Q: The target is a DUF7848 domain-containing protein from Streptomyces: MTRARYRFRDRVFGPDDSTDAEPVRLAMQCLSCGLFSRRSEEPEDGSDWAVAHLREHPGHLDYRAHVTRPYRFVPGEWG

The starting design is an 81-residue minibinder: NNPPPIPLKLKIKRSVKVEGGIVYVDYLIEASDGRRMRLIVELNDPEVEDAQEEALEIAVEILKDIARRLGGRVIKITVTN

Computed backbone of the complex, before any changes:
């Protein structure tokens, strides 16, 4: 699946999917009480937090995953 | 020997909101075992269509992880608007 890209001169603006890119990070938030997990590169850390939180607070059923991804300008396609 | 995971079917109602360049995808989830959950995926993404596709991928991964840790295995997901 290819996300949209915007060409500007010989640069393309889009998601930074280079091997040296900052990772996508996720922090899970309980919307019932407002507490957050740590921000993590591993999405399962947020899932772990949510399950543990749900076990301690069985009525806390509403969550928000805060997902942050990097963007950059990159060289255009060859040719 | 671990007991086999319980198969779960998820019914998900989706709604989307965009405010201030942030895309919010709101998922209301009902599992076949009667459990319910709400998950909002919030993305700093300028493209609503791309953000919705990414949000679904993230939500499915999270829900599969949660199900697994609770002794289940997601075998079917149905999403409606």

Where do they meet?

A: The binder's third strand pairs with target residues Leu61 to Val67, and the following loop reaches target Arg69 and Tyr71. Its helix lies against target Met28 and the helical stretch from Pro43 to Arg55. Nothing here is measured: all structures and effects on binding are computed.

Q: Each trial alters the best binder so far, the current lead. What about Tyr24→Arg, in the second strand, where tyrosine rests on target Arg64?

A: Predicted affinity is lower. The new arginine sits near target Arg64, so like charges probably repel.

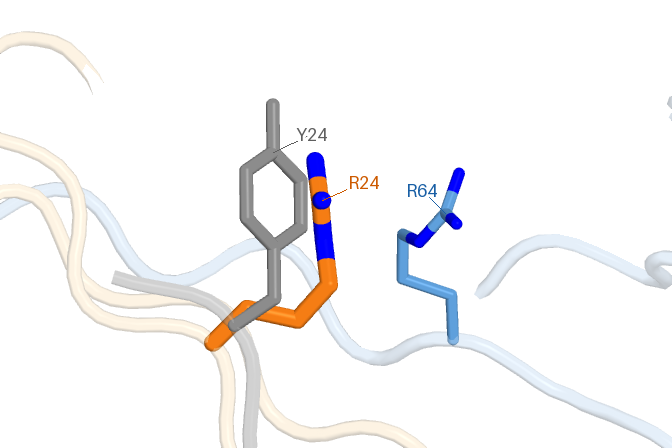
Tyr24→Arg beside target Arg64, with the old side chain gray, the new one orange and target residues blue. Throughout, dashed lines are the polar contacts of just the one model drawn; a bond that most other predictions lack is treated as absent in the text.

Q: Binder Ile62, in the helix, touches target Met28. What does Ile62→Gln do?

A: It is strongly disfavored by the calculation. No reliable binding arrangement emerges, perhaps because a polar amide suits this greasy contact poorly.

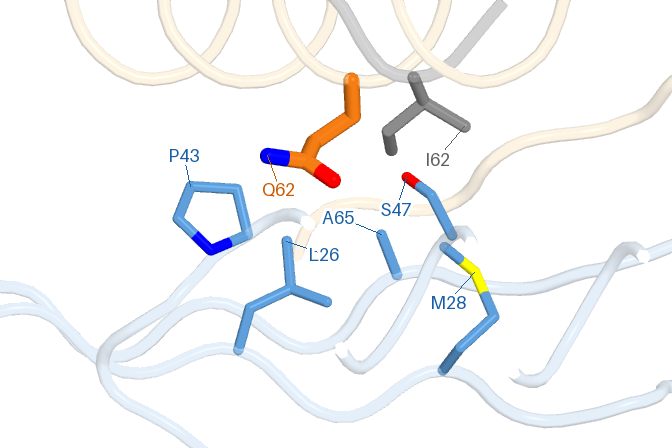
Ile62→Gln among target Leu26, Met28, Pro43, Ser47 and Ala65.

Q: And Leu43→Ile, where the third strand just grazes target Val67?

A: The modelled interface deteriorates. Isoleucine makes fuller contact with that valine, and binder Asp65 gains a hydrogen bond to target Ser47, so the contacts don't explain the result.

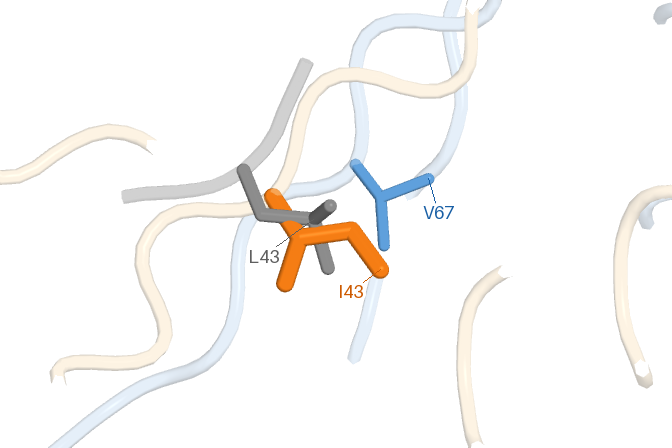
Leu43→Ile beside target Val67.

Q: What about Glu61→Arg, where the helix leans on target Pro43?

A: Predicted affinity is higher, and this becomes the current lead. Arginine keeps the proline contact and forms salt bridges with target Glu42 and Glu44, probably turning repulsion into attraction. Packing spreads too, including between binder Leu39 and target Met28.

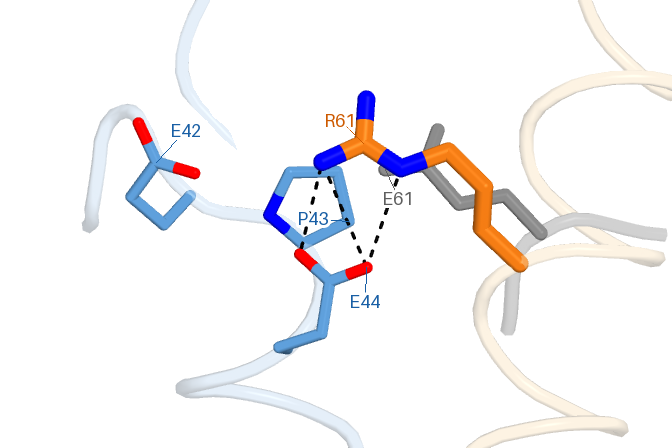
Glu61→Arg with target Glu42, Pro43 and Glu44.

Q: Binder Arg38 pairs its backbone with target Leu61 and Tyr63 and lies against Asp62. How does Arg38→Ser fare?

A: It is predicted to destabilize the complex greatly, leaving the binder's placement uncertain. Serine could make the same backbone bonds, which suggests that arginine's length or charge matters.

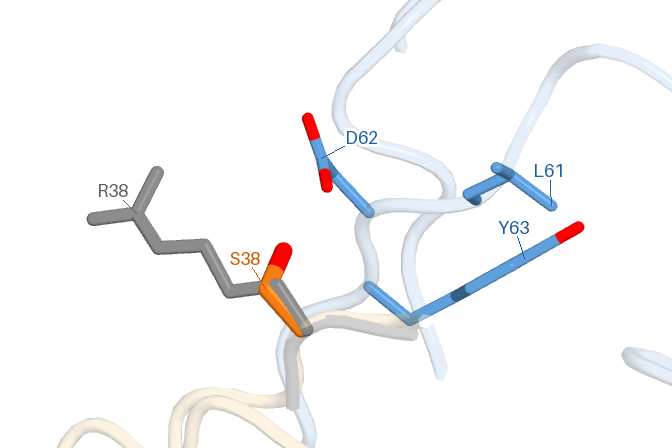
Arg38→Ser, laid onto the earlier design's pose, with target Leu61, Asp62 and Tyr63.

Q: And Ile58→Met, where the helix meets target Val67?

A: Predicted affinity is far lower, with no dependable bound structure. Flexible methionine may fit less snugly than compact, branched isoleucine.

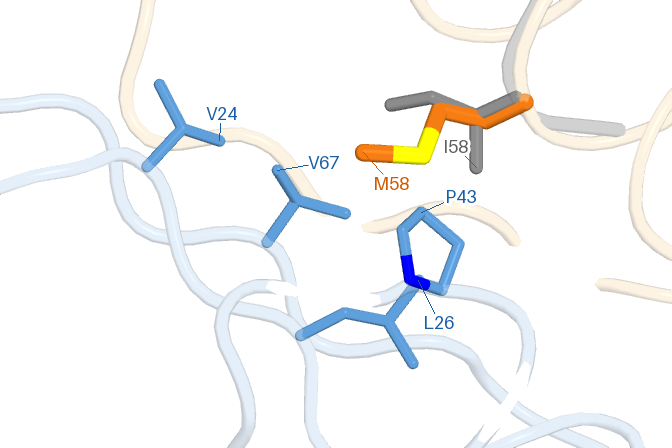
Ile58→Met among target Val24, Leu26, Pro43 and Val67.

Q: Binder Ile40 pairs with target Tyr63 and Ala65 and touches Arg64, while binder Asp45 hydrogen-bonds to target Tyr71. What about Ile40→Val with Asp45→Glu?

A: The pair is predicted to be harmless but no real help, so the current lead stays. Both conservative substitutions preserve those contacts.

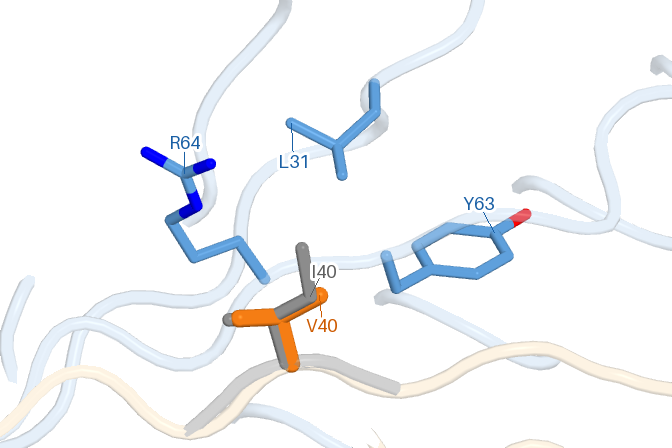
Ile40→Val with target Leu31, Tyr63 and Arg64.

Q: What about Asp45→Leu with Asp50→Glu? The first replaces that loop partner of target Tyr71, and the second a helix residue with no lasting target contact.

A: The modelled interface improves, and both join Arg61 in the current lead. Binder Leu45 and Asn44 now lie against target Arg69, while position 45's hydrogen bond and binder Pro46's contact with target Tyr71 disappear. Better loop packing may be responsible, but neither substitution is tested alone.

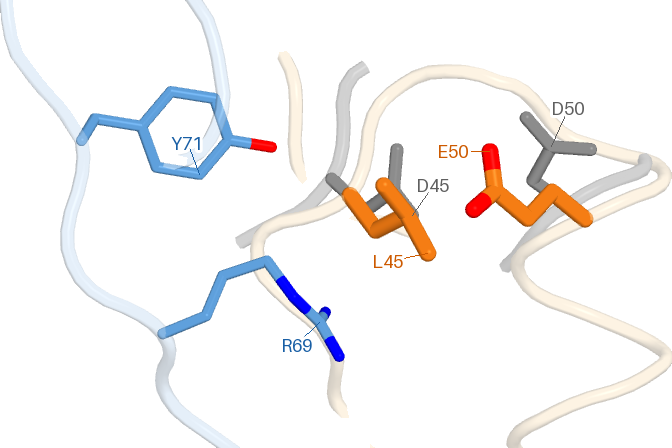
Asp45→Leu and Asp50→Glu with target Arg69 and Tyr71.

Q: Binder Glu42 forms a salt bridge with target Arg64, touches His66, and pairs with Ala65 and Val67. What happens with Glu42→Ala?

A: Predicted affinity is about the same, and the current lead keeps glutamate. Alanine retains the backbone bonds and still touches target Arg64, so the salt bridge appears dispensable.

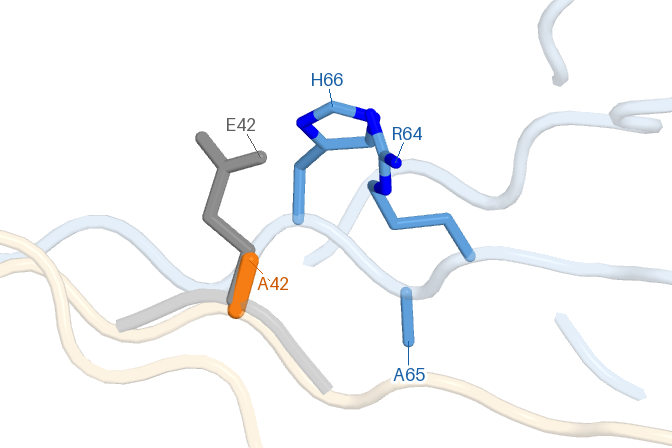
Glu42→Ala with target Arg64, Ala65 and His66.

Q: And Ile40→Met with Glu42→Gln, both at strand positions touching target Arg64?

A: The calculation strongly disfavors them and finds no convincing docking. Losing isoleucine's strand-favoring branch may matter, though the two effects cannot be separated.

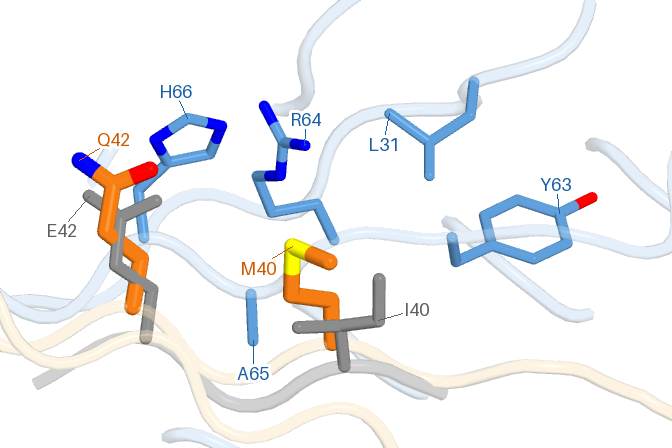
Ile40→Met and Glu42→Gln with target Leu31, Tyr63, Arg64, Ala65 and His66.

Q: What of Arg61→Asp, at the position bridging target Glu42 and Glu44?

A: It is predicted to be very harmful. Aspartate holds no steady contact with the target, and binder Leu39 and Asn44 lose some packing. Together with the earlier glutamate, this suggests that the acidic patch prefers a positive partner.

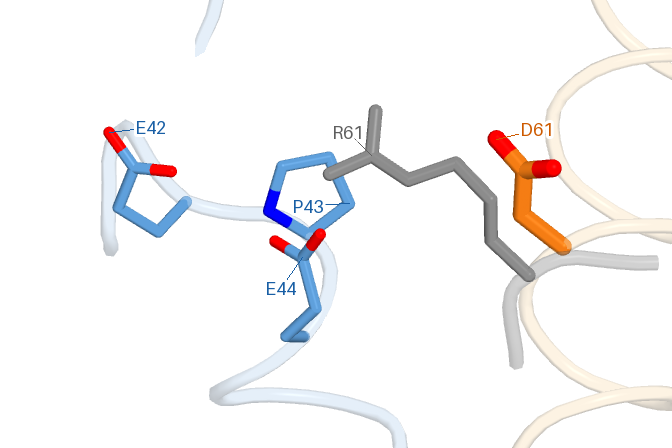
Arg61→Asp with target Glu42, Pro43 and Glu44.

Q: How about Ile40→Phe alone, at the strand's contact with target Arg64?

A: Predicted affinity drops sharply, and the bound position is unresolved. Since valine is tolerated here, a small branched side chain probably fits better than a bulky ring.

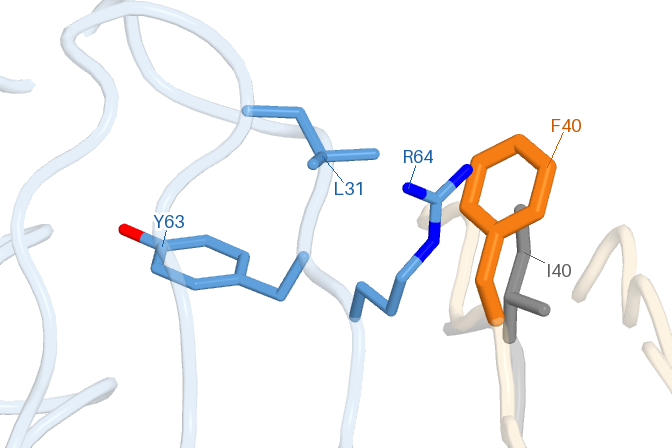
Ile40→Phe with target Leu31, Tyr63 and Arg64.

Q: In the current lead, Leu43 rests on target Val67, and Ile66 on target Ser47 and Val51. What do Leu43→Val and Ile66→Phe do together?

A: The modelled interface deteriorates badly. Valine scarcely reaches target Val67, phenylalanine lies on target Ala50, Val51 and Leu54, and binder Met37 loses target Tyr63. Either the shorter strand residue or the larger helix residue could disturb the fit.

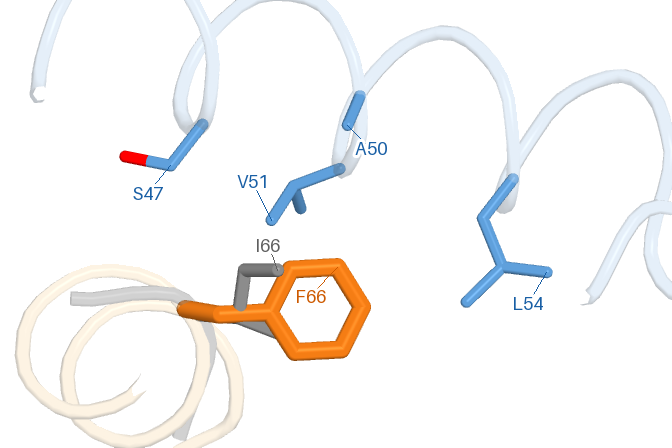
Ile66→Phe with target Ser47, Ala50, Val51 and Leu54.

Q: And Leu39→Phe, where the strand nestles against target Met28 and Tyr63?

A: That is predicted to be highly destabilizing, and no trustworthy complex results. The ring may be too large for the space.

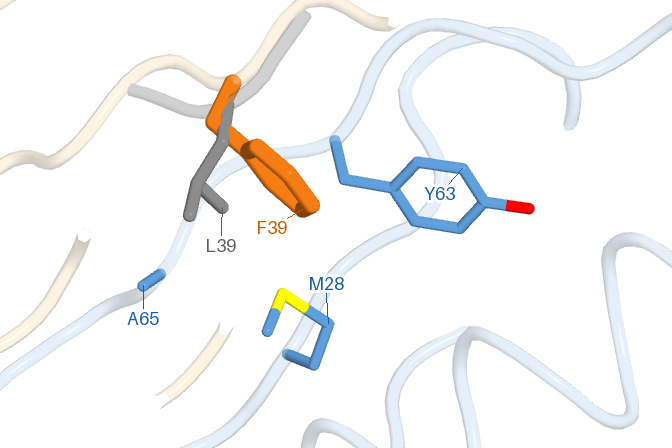
Leu39→Phe with target Met28, Tyr63 and Ala65.

Q: Binder Asn44 touches target Thr68 and hydrogen-bonds with target Arg69 and Tyr71, while binder Leu45 leans on that arginine. What about Asn44→Pro with Leu45→Asp?

A: Predicted affinity is much lower. Proline only brushes target Val67 and Tyr71, and aspartate has no stable partner. Proline lacks asparagine's hydrogen-bond donors, a plausible cause, although removing leucine may contribute.

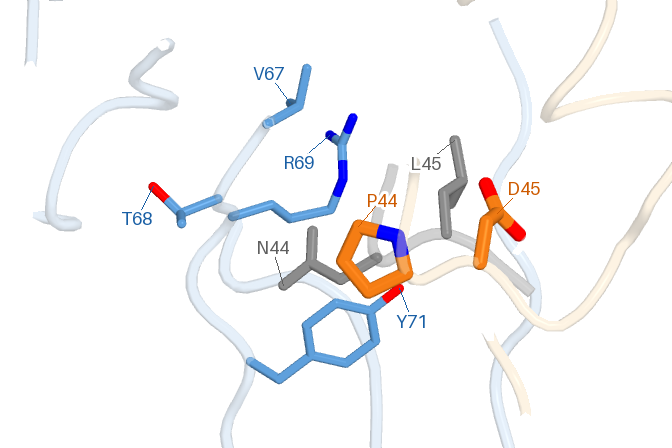
Asn44→Pro and Leu45→Asp with target Val67, Thr68, Arg69 and Tyr71.

Q: What does Leu39→Ile do at the contact with target Met28 and Tyr63?

A: It is heavily disfavored by the calculation, which cannot place the binder with confidence. Isoleucine matches leucine in size, so shape seems to matter here as well as bulk.

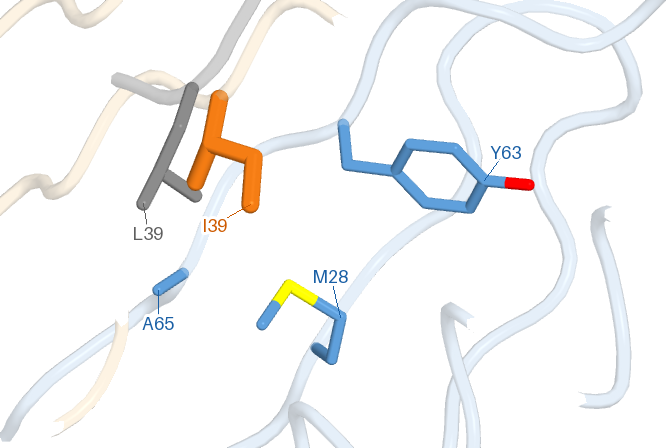
Leu39→Ile with target Met28, Tyr63 and Ala65.

Q: And Glu42→Asp, shortening the side chain that meets target Arg64 and His66?

A: It is predicted to be very harmful. Backbone pairing survives, but the salt bridge and histidine contact go. Alanine loses those harmlessly, so the cause probably lies elsewhere. Aspartate suits strands poorly and may shift the adjoining loop, where binder Asn44 lets go of target Thr68 and Arg69.

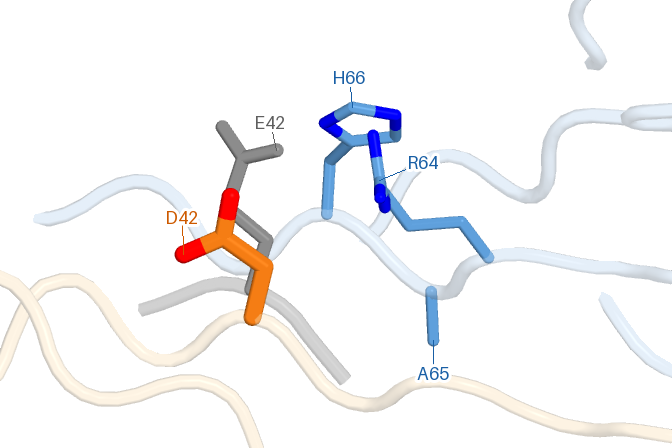
Glu42→Asp with target Arg64, Ala65 and His66.

Q: What about Glu42→Leu with Leu43→Gly, replacing side chains that touch target Arg64, His66 and Val67?

A: They are predicted to destabilize the complex severely, with no clear binding geometry. Glycine removes a packing side chain and may loosen the strand, but its effect is not isolated.

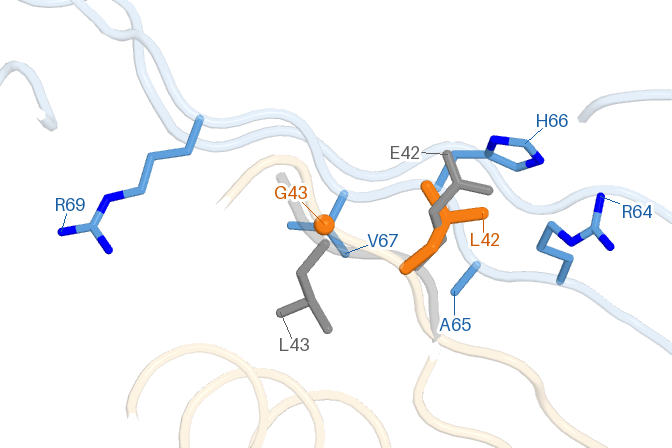
Glu42→Leu and Leu43→Gly with target Arg64, Ala65, His66, Val67 and Arg69.

Q: Which design ranks best overall?

A: The one carrying Glu61→Arg, Asp45→Leu and Asp50→Glu. Its interface is confidently modelled, and its predicted affinity is far higher than the starting design's.

Its sequence is: NNPPPIPLKLKIKRSVKVEGGIVYVDYLIEASDGRRMRLIVELNLPEVEEAQEEALEIAVRILKDIARRLGGRVIKITVTN

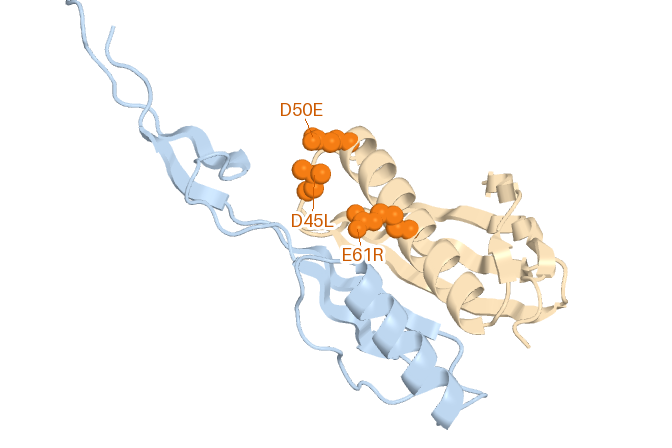
The final complex, with the target pale blue, the binder pale orange and side chains that differ from the start as orange spheres.

Q: So what does this target want from a binder?

A: The predictions favor a strand paired to the target through the backbone of binder positions 38, 40 and 42. They prefer arginine over serine at 38, leucine at 39 and 43, and isoleucine or valine at 40, while 42 accepts glutamate or alanine.

On the binder's helix, they favor isoleucine at 58, 62 and probably 66, with a positive side chain at 61 facing target Glu42 and Glu44. In the binder's loop, they favor hydrogen-bonding Asn44 and nonpolar Leu45 against target Arg69, though that evidence comes from paired substitutions.

They argue against arginine at binder position 24, acids at 61, aspartate at 42, glutamine at 62, methionine at 58 and phenylalanine at 39 or 40. Even a change of branching, at 39 or 43, lowers predicted affinity.